# Tuning a minibinder against a HicB-like antitoxin

The target is a HicB-like antitoxin domain-containing protein from Rhodospirillales. The site spans exposed strands, a neighbouring helix and several loops rich in acidic residues.

Target sequence: MAARYYPAILEKSSTGFGVHFPDLDGCTSAGETMEQAAANAEEALALHLSGMRKDGDRIPEPTPLDQVRADPDVTEAARILVRADLPAGRCAST

Starting binder, 78 residues: ESKKERLDRLIKIVKTFPLPVSQRKALKKLEEKWRKEGMKAYKSVSRELKSILKAFKKTATPEQGVSKKEIDNLINAV

In silico complex, binder last:
């Protein structure tokens, strides 16, 4: 297993906090508190990447957190790094 | 009902939900992919729709008019 850290954006919403991953379209989560949203984001990321591998989709490399562009439509509350564990390559991973 | 017809119907239902901004944007991107690629994108569109529904469920309240049970039924239907 090799660890990767994907940036996630937390947005404040009327019902709590939403989470999305700039590198992974459709990978979302949410929670009533920031802490809950972050915990739920870890689960969502793992499931999303697992589904992508099962479907044969290429998994994007994480964008460095300091290079993530702001979305003017989103009221950003925080940026976090979320860990995912991915299988190492067979001989070499590139 | 075919897989395409079911997914078309489920997307229309989820569009009526009071989604937070990032979930609405995710749904819009998913819908554009579905329109553009059709059944070639079936697996990814299905996965992303489930992710949006699961996220919405985490913070859904009765005032929004959609129960967590109804959300679960939709997740299971995808």
């Amino acid at each position: 297993m090799a660890a990767r850290y994907y940036p996630a954006i937390l947005e404040k919403s009327s019902t709590g906090f939403g989470v999305h991953f700039p590198d992974l379209d459709g990978c979302t989560s949410a929670g009533e508190t920031m802490e809950q949203a972050a915990a739920n984001a870890e689960e969502a990321l793992a499931l999303h990447l697992s589904g992508m591998r099962k479907d044969g989709d290429r998994i994007p490399e994480p964008t460095p957190l300091d290079q993530v562009r702001a979305d003017p439509d989103v009221t950003e509350a925080a940026r976090i790094l979320v860990r995912a564990d991915l299988p190492a390559g067979r001989c070499a991973s590139t | 009902e075919s897989k395409k017809e079911r997914l078309d119907r489920l997307i229309k239902i989820v569009k009526t939900f009071p989604l937070p901004v990032s979930q609405r944007k995710a749904l819009k991107k998913l819908e554009e992919k579905w329109r553009k690629e059709g059944m070639k994108a079936y697996k990814s569109v299905s996965r992303e729709l489930k992710s949006i529904l699961k996220a919405f469920k985490k913070t859904a309240t009765p005032e929004q008019g959609v129960s967590k049970k109804e959300i679960d039924n939709l997740i299971n239907a995808v």

All structures and binding changes here are computed, not measured. Each trial mutates the parent sequence, meaning the best binder so far.

## Trial 1: P20Q/Q64D

The binder's loop residue Pro20 rests on target Ser13, while Gln64 grazes Thr15. The binder with P20Q/Q64D should, by prediction, bind far more avidly than the starting design, and becomes the parent sequence.

Gln20 keeps the packing and hydrogen-bonds to target Ser13 and the Gly18 backbone, which proline's side chain cannot do. Asp64 makes no lasting contact, so Gln20 is the likelier contributor.

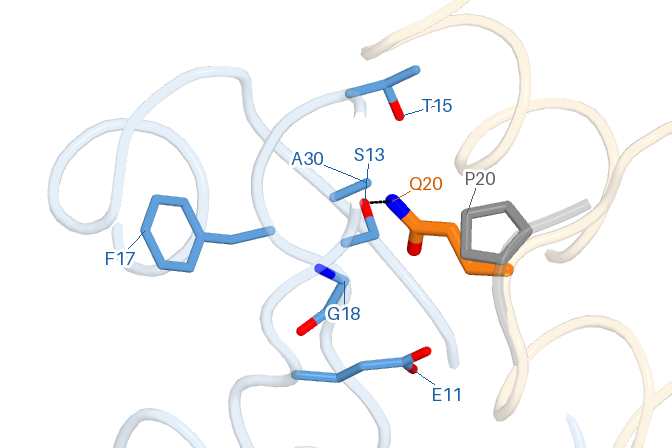
P20Q beside target Glu11, Ser13 and Gly18, with the old side chain gray, the new one orange and target residues blue. In every panel, a dashed line is a polar contact in that particular model; the text follows the consensus of the predictions, so the two can differ.

## Trial 2: S22N/Q23E/E48D/K54D

Binder Ser22 hydrogen-bonds to target Glu11, and Glu48 packs against Asp25 and Gly26. Gln23 and Lys54 skim target Ala30 and Leu47. In predicted binding, this set is a step backward from the parent sequence.

Asn22 reaches the target's Val19 backbone but loses the side-chain bond to Glu11. Asp48 no longer reaches Asp25, Glu23 stays marginal and Asp54 disengages. Extra negative charge may also suit this acidic site poorly.

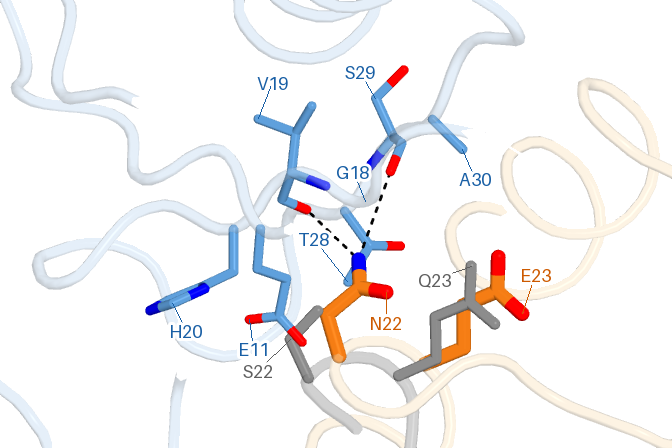
S22N and Q23E near target Glu11, Val19, His20 and Ala30.

## Trial 3: K25H/R47S

Binder Lys25 forms salt bridges with target Asp71 and Asp73. Arg47 does likewise with Asp55 and Asp57 while lying across His48, Gly51 and Met52. K25H/R47S seems to diminish predicted affinity sharply.

No reliable pose emerges. Serine is short and histidine mostly neutral, so the binder probably loses its grip on both acidic patches.

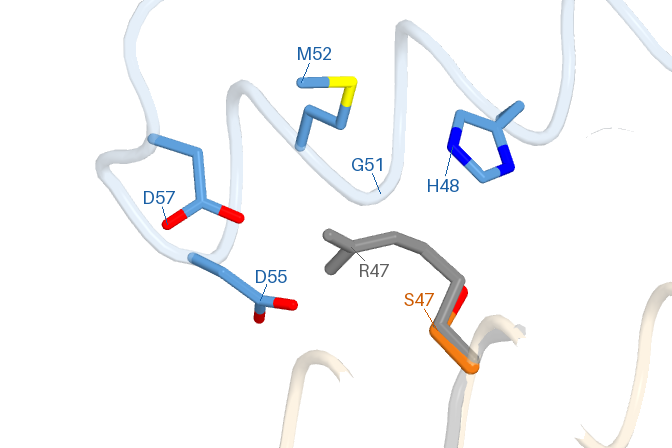
R47S overlaid on the parent's pose, near target Met52, Asp55 and Asp57.

## Trial 4: K43F/E48I

In the binder's third helix, Lys43 touches target Asp55, and Glu48 touches Asp25 and Gly26. For the K43F/E48I variant, the computed strength of binding shrinks greatly.

Phe43 finds no stable partner and Ile48 keeps only Gly26. Binder Lys25 also loses target Asp73. Hydrophobic groups seem a poor trade beside these aspartates.

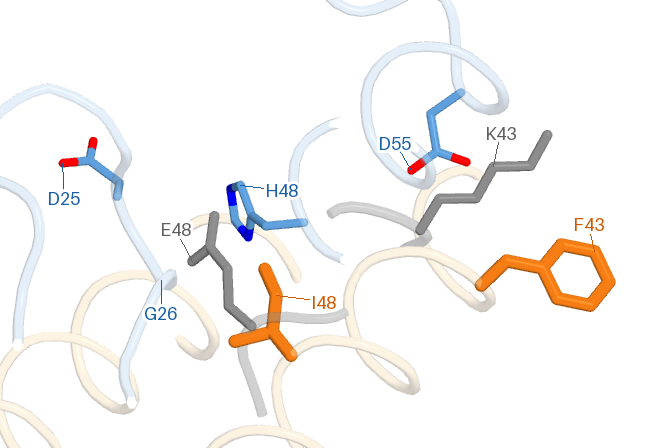
E48I and K43F with target Asp25, Gly26 and Asp55.

## Trial 5: Q20D/E48K

Binder Gln20 hydrogen-bonds to target Ser13 and Gly18, while Glu48 sits against Asp25 and Gly26. The Q20D/E48K binder is expected to bind much less avidly than the parent sequence.

Lys48 gains a salt bridge to target Asp25, but Asp20 gives up glutamine's bonds and brings like charge close to Glu11. That repulsion, plus a lost bond from binder Ser51 to target Thr28, plausibly outweighs the gain.

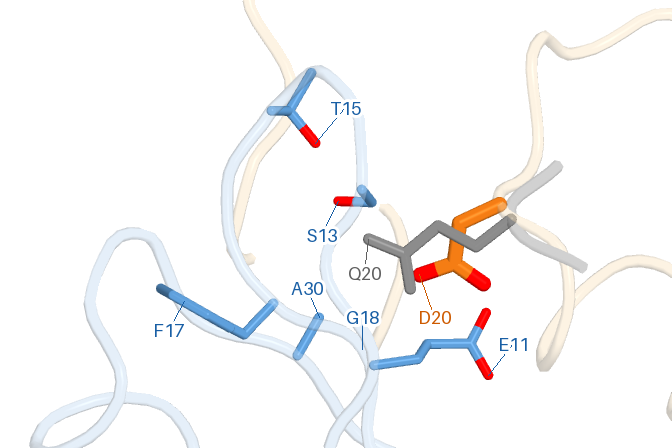
Q20D near target Glu11, Ser13 and Gly18.

## Trial 6: R47K/E48K/A55R/T61A

Binder Arg47 pairs with target Asp55 and Asp57, Glu48 meets Asp25 and Gly26, Ala55 lies on Thr28 and Ser29, and Thr61 brushes Thr15. In modelled binding, this combination is a long step backward.

The complex cannot be placed confidently, so any explanation is tentative. Lysine keeps arginine's charge but lacks its broad hydrogen-bonding head, and Arg55 may crowd the target strand.

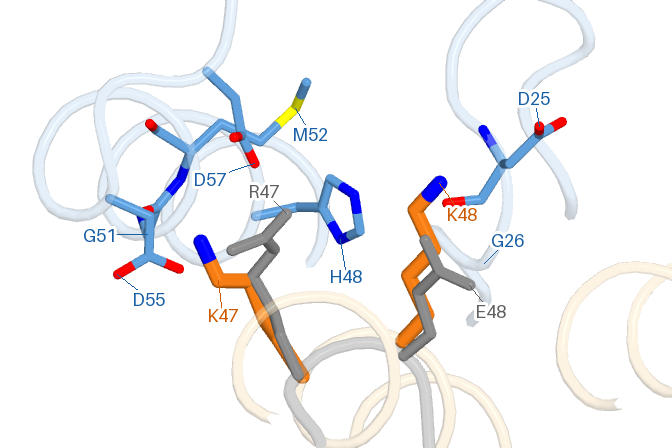
R47K and E48K overlaid on the parent's pose, near target Asp25, Gly26, Asp55 and Asp57.

## Trial 7: Q20Y/V21H/K29V/K54L

Binder Gln20 bonds to target Ser13 and Gly18, and Val21 contacts Glu11 and Asp73. Lys29 pairs with target Asp25, and Lys54 skims Leu47. These mutations seem to diminish predicted affinity.

Tyr20 spreads over target Ser13, Gly16, Phe17 and Gly18, and His21 hydrogen-bonds to Asp71. However, Val29 cannot form a salt bridge, Leu54 makes no lasting contact and binder Lys25 loses target Asp73. Perhaps histidine disturbs that acidic loop, masking any benefit from the tyrosine.

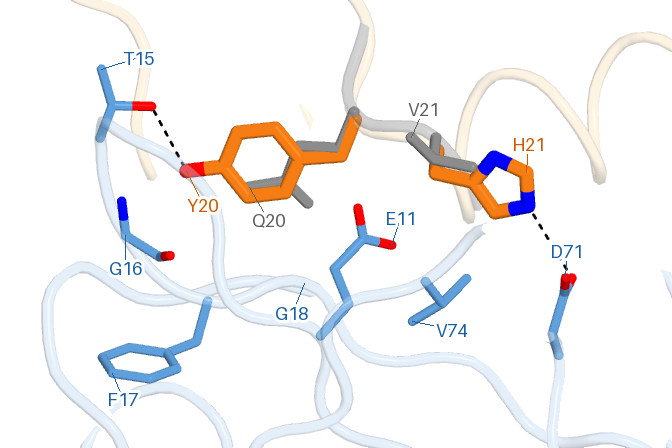
Q20Y and V21H against target Gly16, Phe17, Gly18 and Asp71.

## Trial 8: Q20L/R47Q/A55F/K58M

Binder Gln20 bonds to target Ser13 and Gly18, and Arg47 to Asp55 and Asp57. Ala55 rests on target Thr28 and Ser29, and Lys58 on Ala30 and Asn40. For this variant, predicted binding strength shrinks markedly.

The pose shifts. Phe55 extends to target Asn40 and Ala44, but Gln47 has no salt bridges, Leu20 keeps only Ser13 and Met58 only Ala30. The added packing apparently cannot replace the polar anchors.

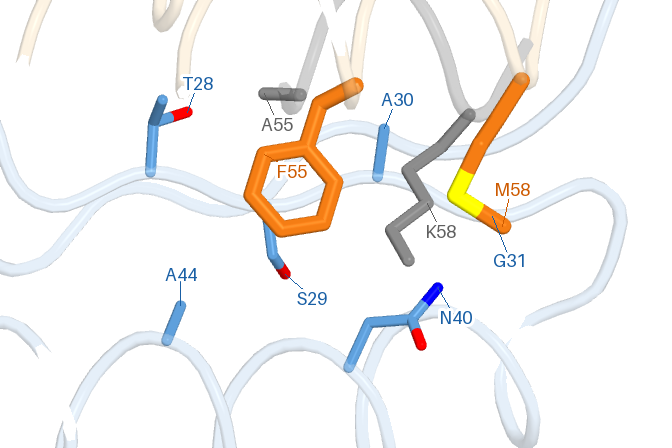
A55F and K58M near target Thr28, Ser29, Ala30 and Asn40.

## Trial 9: V21T/K25L/E48N/I52V

Binder Val21 and Lys25 engage the target's Asp73 loop, Glu48 meets Asp25 and Gly26, and Ile52 grazes Thr28. This binder should bind far less avidly than the parent sequence, the model suggests.

Thr21 moves onto target Val74, Asn48 bonds to the Asp25 backbone and Val52 remains peripheral. Leu25 cannot pair with aspartates, and binder Ser51 loses bonds to target Thr28, both plausible costs.

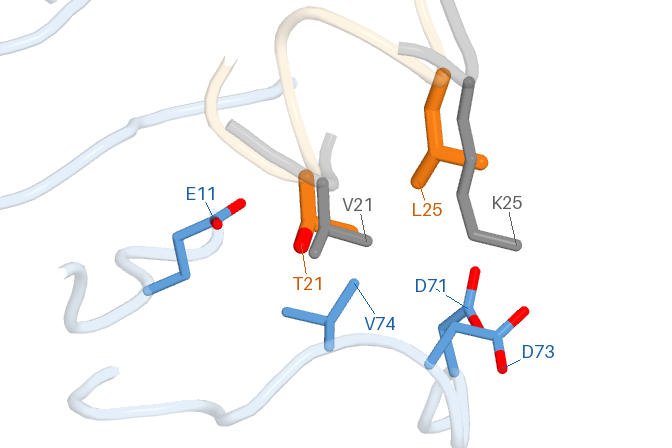
V21T and K25L beside target Glu11, Asp71, Asp73 and Val74.

## Trial 10: K29H/S51N/K54W/T59S

Binder Ser51 hydrogen-bonds to target Gly26 and Thr28, and Thr59 to Thr15. Lys29 pairs with target Asp25, and Lys54 skims Leu47. In terms of predicted binding, this is a major step backward.

Trp54 gains packing on target Ser29 and Asn40, and Ser59 bonds to Thr15 through its backbone. His29 forms no salt bridge, and Asn51 retains only part of serine's network. That tight spot probably favours a small hydroxyl.

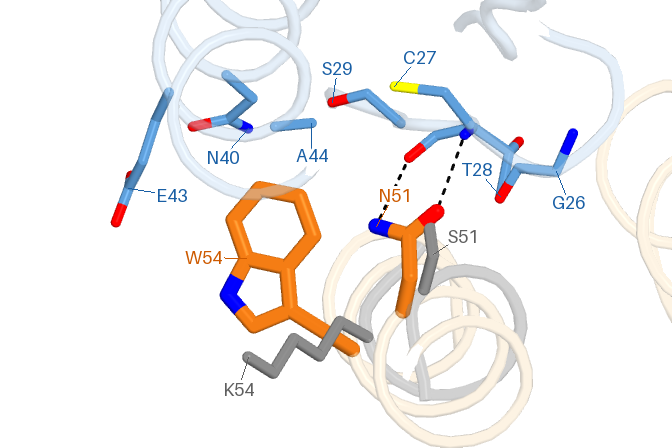
S51N and K54W near target Gly26, Thr28, Ser29 and Asn40.

## Trial 11: E48Q/K54P

Binder Glu48 packs against target Asp25 and Gly26, while Lys54 has only a glancing contact with Leu47. E48Q/K54P seems to diminish computed affinity severely.

Gln48 makes only faint contacts. Pro54 packs against target Leu47, but binder Ser51 loses backbone hydrogen bonds with Thr28. Proline lacks an amide hydrogen and may distort the helix carrying that serine.

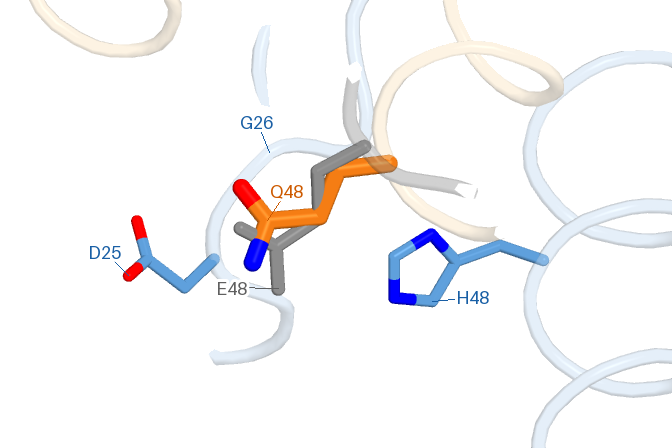
E48Q near target Asp25, Gly26 and His48.

## Trial 12: Q20N/K25R/E48R/S51Y

Binder Gln20 bonds to target Ser13 and Gly18, Lys25 to Asp71 and Asp73, and Ser51 to Gly26 and Thr28, with Glu48 against Asp25. For this variant, the modelled strength of binding shrinks drastically.

There is no trustworthy pose to inspect. Tyrosine in serine's narrow space is a natural suspect, but the other mutations could contribute.

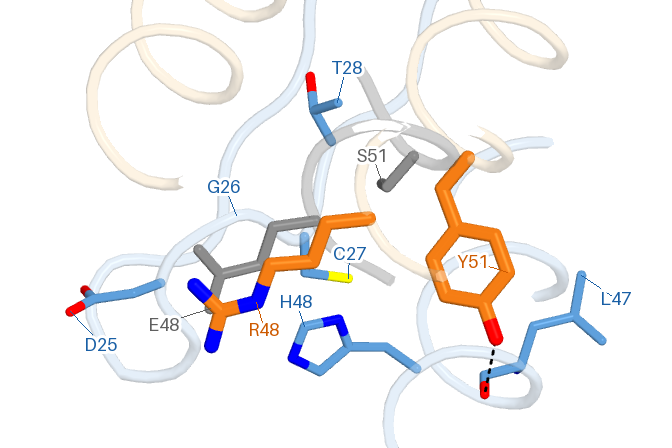
S51Y and E48R near target Asp25, Gly26, Thr28 and Leu47.

## Trial 13: Q20G/R47K/E48D/K58E

Binder Gln20 holds target Ser13 and Gly18, and Arg47 holds Asp55 and Asp57. Glu48 touches target Asp25 and Gly26, and Lys58 touches Ala30 and Asn40. The mutant is predicted to bind much less avidly than the parent sequence.

The binder shifts. Gly20 loses contact, Glu58 keeps only target Ala30 and Asp48 bonds to His48. Lys47 lies along target Leu47, Ser50 and Gly51 without salt bridges, suggesting that positive charge alone does not replace arginine.

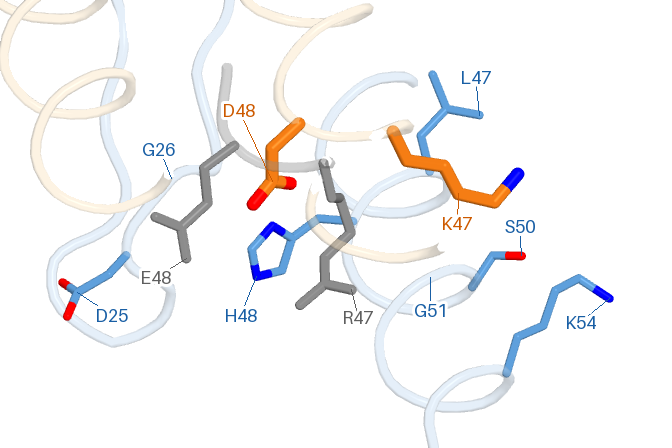
R47K and E48D near target Gly26, Leu47, His48 and Gly51.

## Trial 14: Q20S/E48Q/S51Q/T59Y

Binder Gln20 bonds to target Ser13 and Gly18, Ser51 to Gly26 and Thr28, and Thr59 to Thr15, while Glu48 meets Asp25 and Gly26. In computed binding, this set falls far behind the parent sequence.

Each finds new target partners: Ser20 takes Glu11, Gln48 takes His48, Gln51 takes Ala44, and Tyr59 takes Glu32 and Gln36. Binder Ala55 also leaves target Thr28, so the helix probably sits less snugly on the strand.

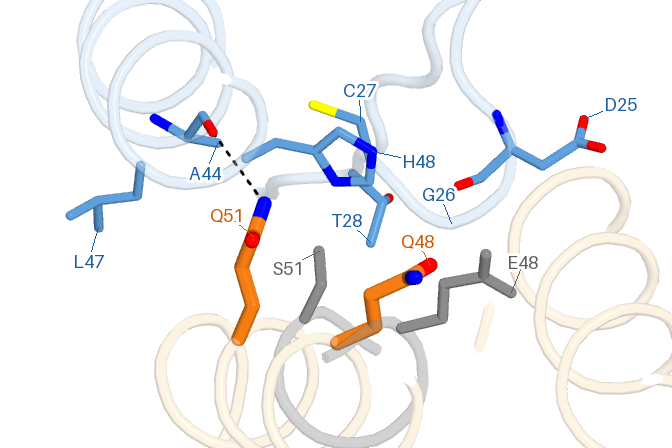
S51Q and E48Q near target Gly26, Thr28, Ala44 and His48.

## Trial 15: Q20F/Q23Y/K29L/K58L

Binder Gln20 bonds to target Ser13 and Gly18, and Gln23 grazes Ala30. Lys29 pairs with target Asp25, and Lys58 lies on Ala30 and Asn40. These mutations seem to enhance predicted affinity, and the variant becomes the parent sequence.

Phe20 covers target Glu11, Ser13, Gly16, Phe17 and Gly18. Tyr23 packs against Gly18 and Thr28 and hydrogen-bonds to the Ser29 backbone. Glycine leaves a flat surface that suits rings, which plausibly explains the gain. Leu58 preserves lysine's contacts, while Leu29 gives up an apparently dispensable salt bridge.

Tyr20 covers similar ground in trial 7, but there binder Lys25 loses target Asp73, and position 23 has no ring.

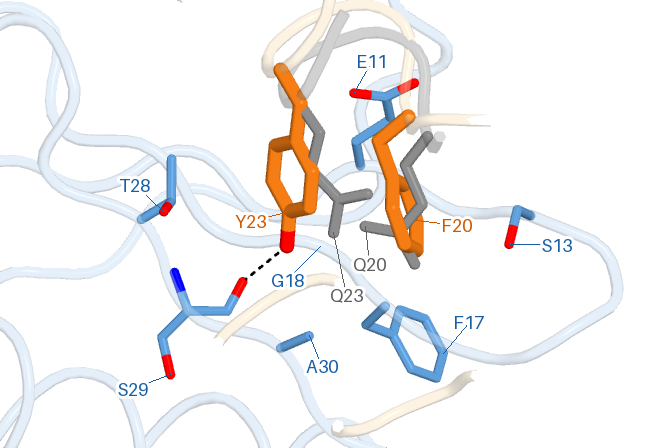
Q20F and Q23Y against target Ser13, Phe17, Gly18, Thr28 and Ser29.

## Trial 16: L30A/T59L

Binder Leu30 has no lasting target contact, and Thr59 now only packs against target Thr15 and Gly31. For the L30A/T59L variant, predicted binding strength grows, and both mutations are kept.

Leu59 lies across target Gly16, Ala30, Gly31 and Glu32, though binder Phe20 loses Gly16. With threonine's hydrogen bond already gone, a larger nonpolar group probably uses the space better. Ala30 of the binder stays off the interface, so contacts reveal no role for it.

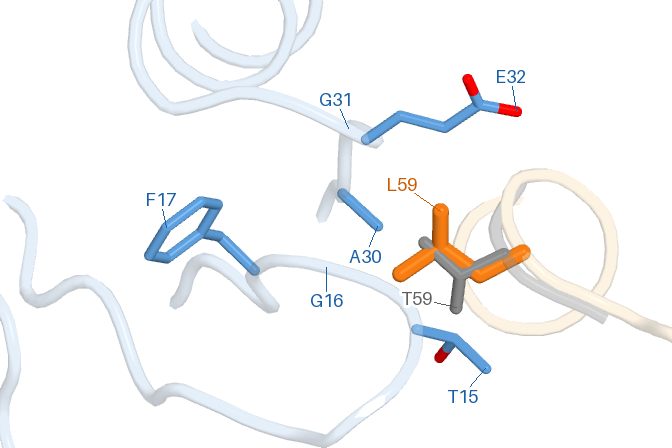
T59L against target Gly16, Ala30, Gly31 and Glu32.

## The resulting design

The best design overall carries P20F/Q23Y/K29L/L30A/K58L/T59L/Q64D. Its modelled interface is confident, and it is predicted to bind far better than the start.

Final sequence: ESKKERLDRLIKIVKTFPLFVSYRKALKLAEEKWRKEGMKAYKSVSRELKSILKAFKLLATPEDGVSKKEIDNLINAV

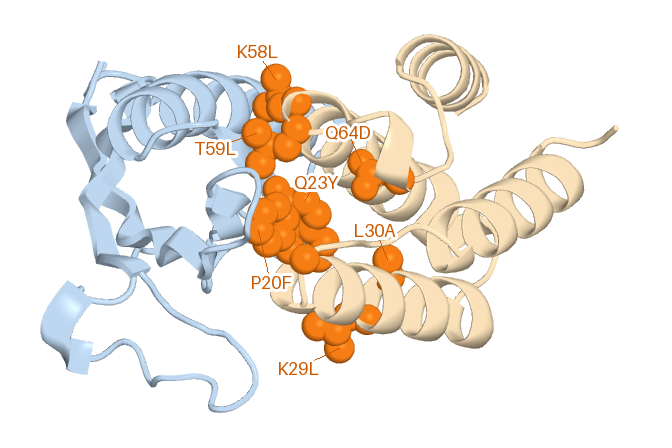
The final complex, with the target pale blue, the binder pale orange and side chains that differ from the start as orange spheres.

## What this target wants

Every trial changes several residues, so individual preferences are inferences. The predictions favour long cationic anchors: binder Lys25 against target Asp71 and Asp73, and Arg47 against Asp55 and Asp57. Between them, they favour small residues at binder positions 51 and 55, with Ser51 bonding to target Gly26 and Thr28. Binder Val21 and Ser22 hold target Glu11. Every variant replacing binder Glu48 fares worse, though its contacts do not explain why.

Room for improvement appears over the target's glycine-rich strand surface, where the predictions favour aromatics at binder positions 20 and 23 and leucines at 58 and 59. They argue against an acid near target Glu11, bulk at binder position 51, proline within the third helix, and trading either cationic anchor for extra packing.